The target is a DUF6894 domain-containing protein, of which this sequence may be a single domain: MPRFFFHIRTRDGQLLKDPEGQECANLQVVEDDAMASAKEILAEGLLAGKPLLTGNSFEIFDERDVLVLEFPFSRAAEKPGARP

Its site spans helices, strands and loops, mixing acidic side chains with hydrophobic ones. The binder is a nanobody, which starts as: EVQLVESGGGVVQPGGSLRLSCAASGFTISKYAMYWYRQAAGIERELIASITSRGSTNYVDSVKGRFTISRDNSENTMYLQMNSLRAEDTGLYYCARLLLPGRGFTGPNPEDLLYWGQGTLVTVSS

Backbone model:
């Protein structure tokens, strides 16, 4: 199963690397996991008093170190189906 | 409510050992990456050790071979075994949990993404 690395680009521009990665069957699973993970981070952040986490994003790379998906955390704060 | 309580700090001679504990409540410790940080006076917090949800460990060079991070899932507790302590190891030691389950991160300090404990003081006497 392909492995993808869910790095986090912080709102101040730092890159936090995912050293382990995660096996996902395809890019749809990657995007679904990114959405679920971002929702959890934002919810946990509100509970911890960290309201600015929407400025972060995932930068997701494959095993060849190719960026395959960029996922802003702000997408996890949007209503379902409210695409531009 | 998520809580992290550090204990086991104290005063120790150079060359001595201490074991720090981080008791977790409100979550299952094995589902999250966990971290030890330390803060010496006048310095920003420094990541010193990490353990991923899968049990992989990482250490900064200054503590490799002297410190060991571990956890006991049945007690929901993480530990830091500190051997061969030096004066420069003096500081306030914090445990921390990543907000996101199932992953850990390396690189620049991820402070905005962590729940923090209150710290336990380690003093290595001269």
């Amino acid at each position: 199963m392909p492995r993808f690395f869910f790095h986090i680009r912080t709102r101040d521009g730092q890159l936090l690397k995912d050293p382990e990665g995660q096996e996902c069957a395809n890019l749809q699973v990657v995007e679904d996991d990114a959405m679920a993970s971002a929702k959890e981070i934002l919810a946990e952040g509100l509970l911890a008093g960290k309201p600015l986490l929407t400025g972060n994003s995932f930068e997701i790379f494959d095993e060849r170190d190719v960026l395959v998906l960029e996922f802003p955390f702000s997408r996890a704060a949007e209503k379902p189906g409210a695409r531009p | 409510e998520v809580q992290l309580v550090e204990s086991g700090g104290g005063v120790v001679q150079p060359g001595g050992s201490l074991r720090l504990s981080c008791a977790a409540s409100g979550f299952t410790i094995s589902k999250y990456a966990m971290y030890w940080y330390r803060q010496a006076a006048g310095i920003e917090r420094e990541l010193i050790a990490s353990i991923t949800s899968r049990g992989s460990t990482n250490y900064v060079d200054s503590v490799k071979g002297r410190f060991t991070i571990s956890r006991d899932n049945s007690e929901n507790t993480m530990y830091l075994q500190m051997n061969s302590l030096r004066a420069e190891d003096t500081g306030l030691y914090y445990c921390a949990r990543l907000l996101l389950p199932g992953r850990g991160f390396t690189g620049p300090n991820p402070e905005d993404l962590l729940y923090w404990g209150q710290g336990t003081l380690v003093t290595v006497s001269s």

Every structure and binding change here is a computed prediction, not an observation. Residues are numbered sequentially along each chain, not by an antibody scheme.

The nanobody's CDR3 lies across the target's helical S37, E40, I41 and E44 and its strand residues I8, L16 and K17, while CDR2 reaches target E20. Each trial mutates the best design so far, called the reference.

Is F105V/Y115A affinity-enhancing, affinity-reducing or affinity-neutral? Affinity-neutral, by prediction, so the reference stays. In CDR3, valine keeps the phenylalanine's contacts with target I8, L16 and K17 but misses D18. Alanine gives up the tyrosine's hydrogen bonds to target E44 and its contact with A48. A new hydrogen bond from binder S56 to target E20 may partly compensate.

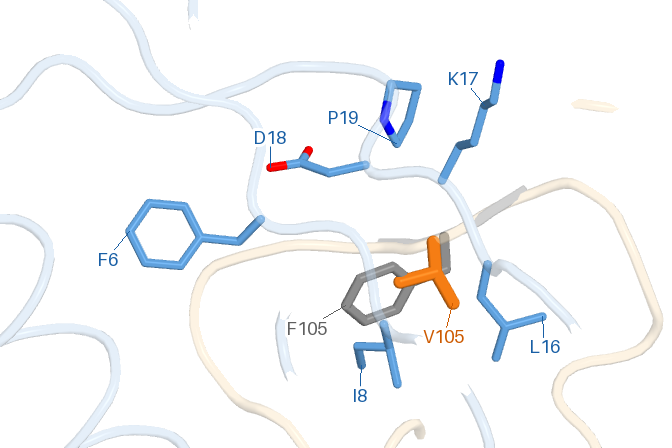
F105V beside target I8, L16, K17 and D18, with the old side chain gray, the new one orange and target residues blue. Only one of the repeated predictions is pictured each time, with dashes for its possible hydrogen bonds; some don't hold up in repeat predictions, and the text doesn't count them.

Imagine changing only P101Q: how would affinity compare? It is predicted to be far higher, and this becomes the reference. Proline rests against target E40, whereas glutamine makes a backbone hydrogen bond to it, and binder R103 gains contact with target D18. Proline has no backbone NH to donate, so freeing that group may matter more than the new side chain.

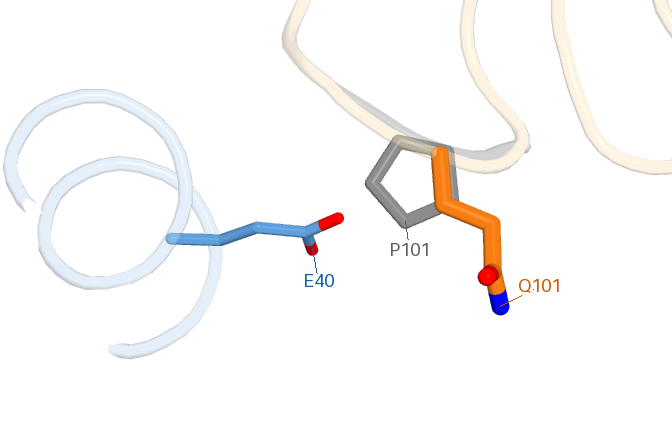
P101Q beside target E40.

Would R54M/Y115F strengthen the binder's grip? No, the modelled grip is far weaker. In CDR2, methionine still touches target E20 but lacks arginine's complementary charge. Phenylalanine keeps target A48 while losing the hydrogen bond to E44, and binder R103 leaves target D18. Since the earlier pair containing Y115A was tolerated, the missing hydroxyl alone is an unconvincing explanation.

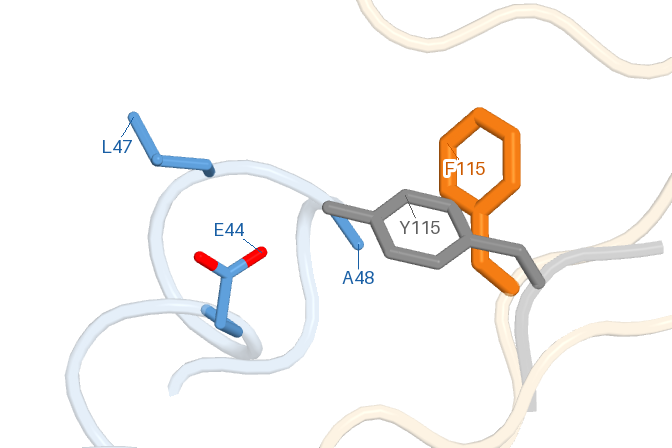
Y115F beside target E44, L47 and A48.

What is the effect of S56V/R103W/F105L on binding? Strongly negative, as computed. Binder position 56 only grazes target E20 either way, and L105 keeps most of the phenylalanine's contacts. Tryptophan, however, trades arginine's hydrogen bonds to target Q22 and S37 for one to D18, and binder Q101 loses its bond to target E40. That disrupted polar network is a plausible cause.

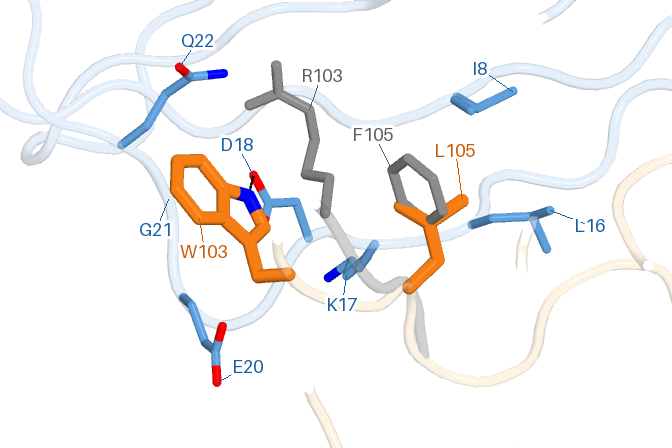
F105L and R103W beside target I8, L16, D18 and Q22.

If only variants that improve binding are worth making, does L99K/Y115L qualify? It doesn't; expected binding falls sharply. In the reference, L99 lies against target E44, while Y115 hydrogen-bonds to that glutamate and touches target A48. Lysine near an acid may look attractive, but the variant cannot be placed reliably, so its contacts offer no explanation.

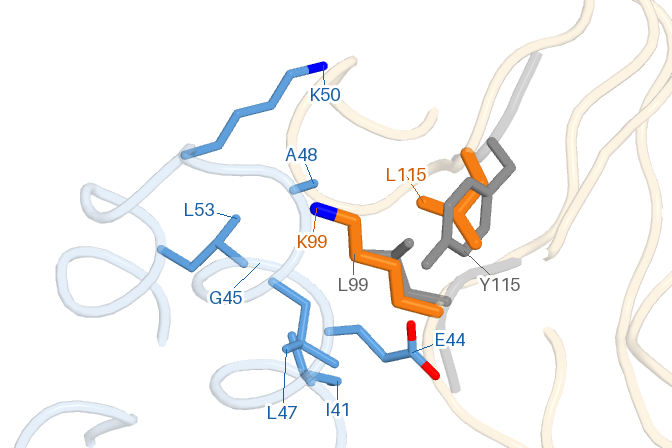
L99K and Y115L with target I41, E44, A48 and K50.

How should we categorise L99D/F105N/T106Q? As strongly affinity-reducing in the prediction, again without a trustworthy pose. In the reference, these positions meet target E44, the patch around I8 and L16, and K17 and P19, respectively. Aspartate may repel the glutamate, and asparagine would cover hydrophobic surface poorly, but both are inferences.

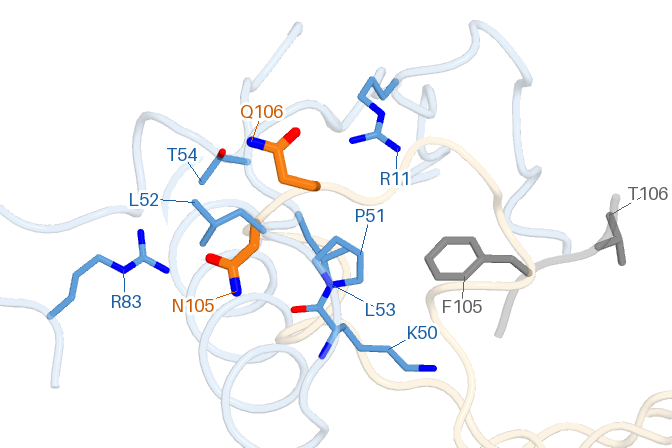
F105N and T106Q, with the variant laid onto the earlier design's pose and target R11, K50, P51 and L53 drawn.

Suppose the only difference is T106L: where does affinity land? Roughly level with the reference, by prediction, so the mutation is not kept. Leucine preserves the backbone-to-backbone hydrogen bond with target K17 and the contact with P19. Threonine's additional bond to that backbone goes, as does binder R103's contact with target D18. The main chain seems to do the important work here.

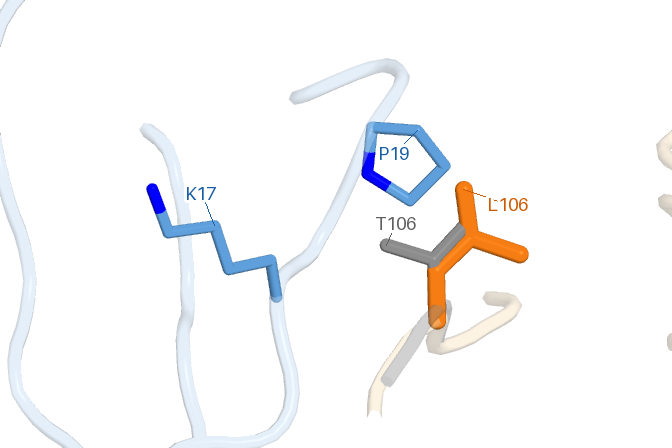
T106L beside target K17 and P19.

Does R54S/N109D tighten the hold on the target? No, the predicted hold weakens. Serine hydrogen-bonds to target E20 where arginine leaned against it, binder position 109 stays peripheral, and binder P108 gains target L16. These contacts do not explain the loss, though removing a positive charge and adding a negative one may suit an acidic site poorly.

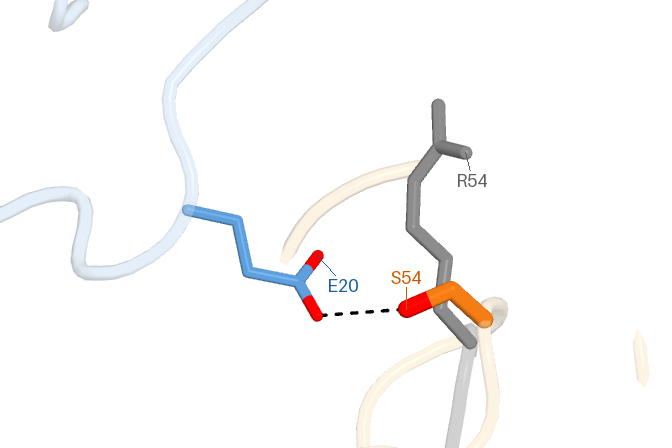
R54S beside target E20.

What does Q101K/G104Y/T106L do to predicted binding? Positive, and all three mutations enter the reference. Lysine keeps the backbone bond to target E40, leucine keeps the one to K17, and tyrosine settles against P19, which glycine hardly reached. Binder R54 and R103 lose some packing. T106L was neutral alone, which suggests the new ring or the positive charge near target acids helps, but neither is isolated.

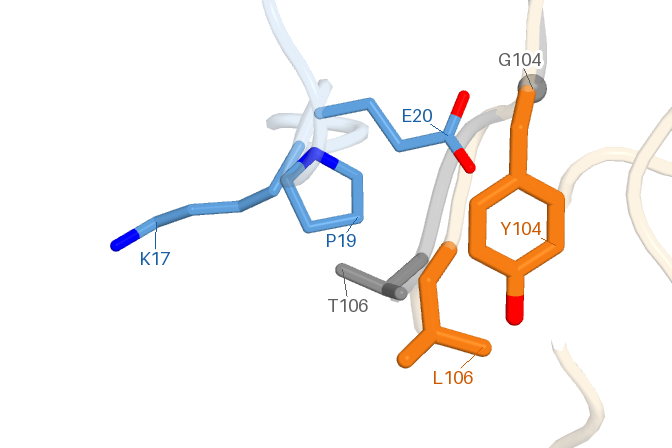
T106L and G104Y beside target K17, P19 and E20.

On a budget reserved for tighter binders, does L100Y/N109D earn a place? No, computed binding drops steeply. Leucine fits against target S37, E40 and I41; tyrosine loses S37 and reaches I8. Binder position 109 remains marginal. Although binder R103 and F105 gain contacts, the bulky ring may fit poorly against the helix, and the added acid may also cost something.

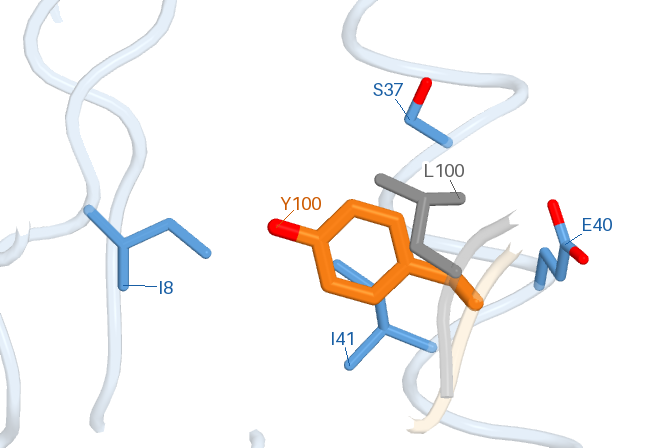
L100Y beside target I8, S37, E40 and I41.

Does L113F/Y115W enhance affinity, reduce it or leave it alone? It enhances predicted affinity, and both mutations are carried forward. Phenylalanine retains leucine's contacts with target I8 and L16 and extends to I41, N56 and F73. Tryptophan preserves the hydrogen bond to target E44 and the contact with A48 while adding L47. Together, the larger side chains appear to cover more hydrophobic surface without sacrificing a polar bond.

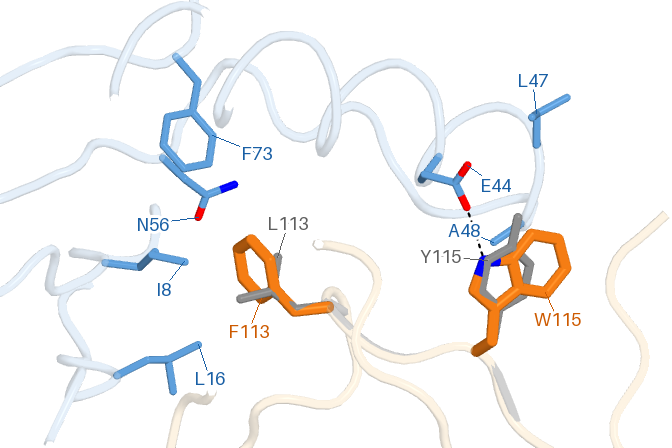
L113F and Y115W beside target I8, L16, E44, L47 and F73.

Picture the reference with L99H/P110F: how does it compare? Its modelled affinity is lower. Histidine still meets target E44 and phenylalanine still meets L16. Binder N109 gains a hydrogen bond to target D12, but binder F113 loses target F73. Replacing a rigid proline may shift the loop, though the histidine could also contribute.

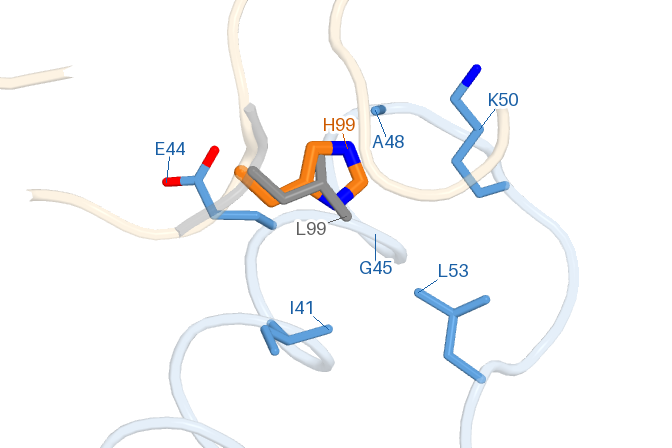
L99H beside target I41, E44, A48 and K50.

Would R97Y/D112P give a firmer grip? No, a far weaker one is predicted. Arginine's salt bridge to target E44 disappears, and tyrosine finds no stable partner. Binder W115 also loses target E44 and L47, and binder L100 loses target S37. Position 112 hardly engages the target either way, but proline there could distort CDR3, compounding the lost charge pair.

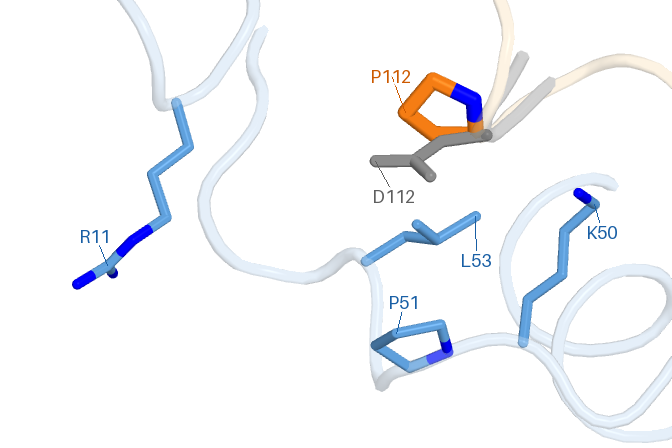
D112P beside target R11, K50, P51 and L53.

What effect does L100Y/P108I/D112N have? A strongly negative one on computed binding. Tyrosine again loses target S37, isoleucine drops proline's contact with target Q14, and binder position 112 stays at the fringe. Binder R54 also approaches the like-charged target R3. Both trials containing L100Y fare badly with different companions, which casts suspicion on the tyrosine without isolating it.

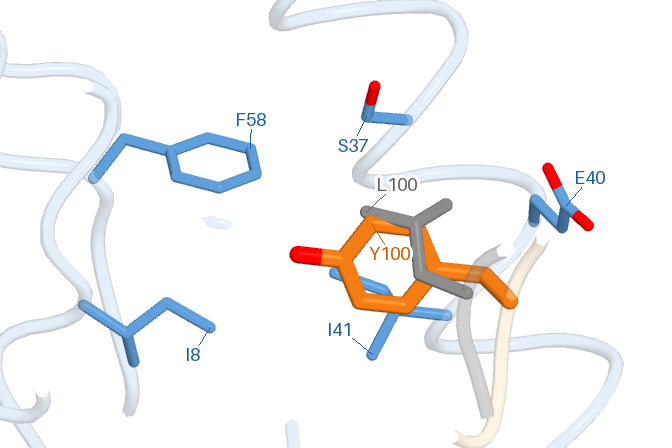
L100Y beside target S37, E40, I41 and F58.

If we pay only for improved binding, does F105I/L114D qualify? It doesn't; predicted binding goes far down. In the reference, F105 touches target I8 and D18, and L114 makes a backbone hydrogen bond to target K50. The variant's placement is too uncertain to show what breaks. Valine was tolerated at binder position 105 in an earlier pair, so the aspartate may be the larger problem.

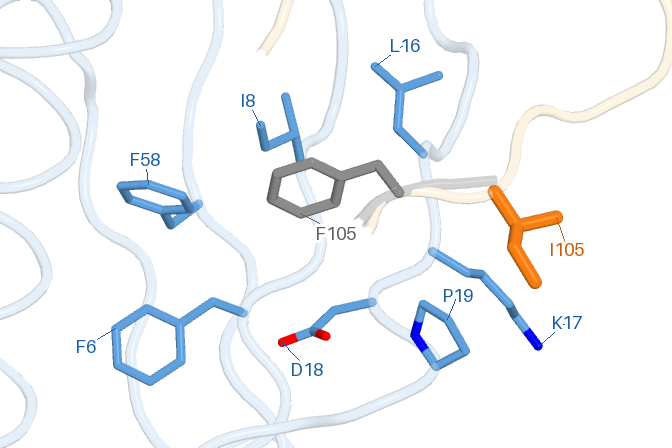
F105I with target F6, I8, L16 and D18.

Into which category does F113N fall? Strongly affinity-reducing, as modelled. Phenylalanine touches target I8, L16, I41, N56 and F73, whereas asparagine retains only L16. Binder F105 gains target L16 without rescuing the design. As a lone mutation, this shows that position 113 matters, probably because a small polar side chain leaves a largely hydrophobic pocket unfilled.

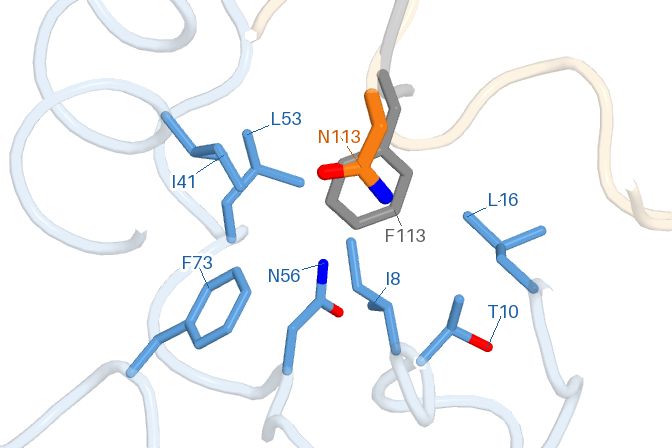
F113N beside target I8, L16, I41, N56 and F73.

Consider a version differing only by R54H/R103N: how would it bind? Far more weakly than the reference, by prediction. Histidine loses the salt bridge to target E20, and asparagine bonds to E20 instead of target Q22 and S37. Binder L100 and K101 both lose target E40, while binder L99 and Y104 find new contacts. Removing both arginines seems to pull part of CDR3 off the helix.

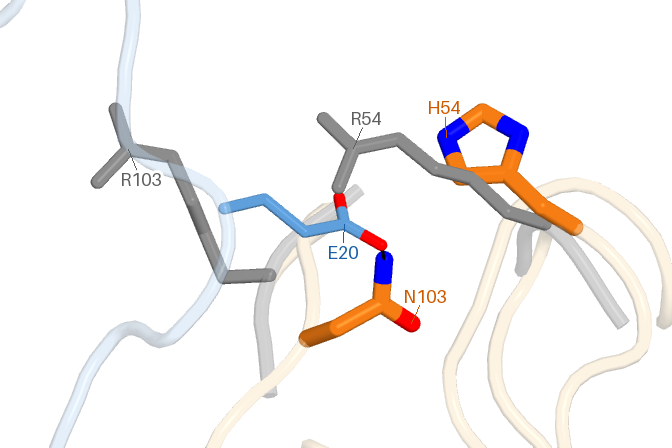
R103N and R54H beside target E20, with the old binder laid onto the new pose.

The best design carries P101K/G104Y/T106L/L113F/Y115W relative to the start. It is predicted to bind far better, with a confidently modelled interface: EVQLVESGGGVVQPGGSLRLSCAASGFTISKYAMYWYRQAAGIERELIASITSRGSTNYVDSVKGRFTISRDNSENTMYLQMNSLRAEDTGLYYCARLLLKGRYFLGPNPEDFLWWGQGTLVTVSS

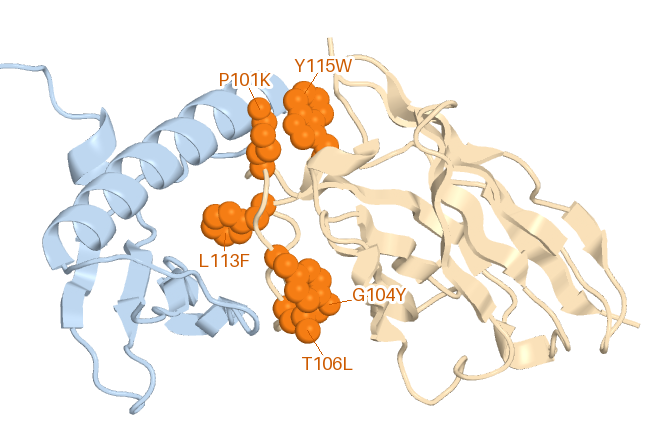
The whole final complex, with the target pale blue, the binder pale orange and side chains that differ from the start as orange spheres.

What, then, does this target want? The predictions favor an interface carried by CDR3, with an aromatic residue at binder position 113 reaching target I8, I41 and F73, accompanied by a large hydrogen-bonding ring at 115. They favor leucine at binder position 100 against the helix, and glutamine or lysine over proline at 101, allowing a backbone bond to target E40. Binder position 106 accepts threonine or leucine while pairing with the backbone of target K17, and tyrosine at 104 may help by covering target P19.

Around this core, the predictions favor keeping the binder's arginines: R54 near target E20, R97 at target E44, and R103 at target Q22 and S37. They disfavor a small polar residue at binder position 113. With less certainty, because these mutations came in combinations, they also disfavor tyrosine at 100, proline at 112 and added acidic residues in CDR3.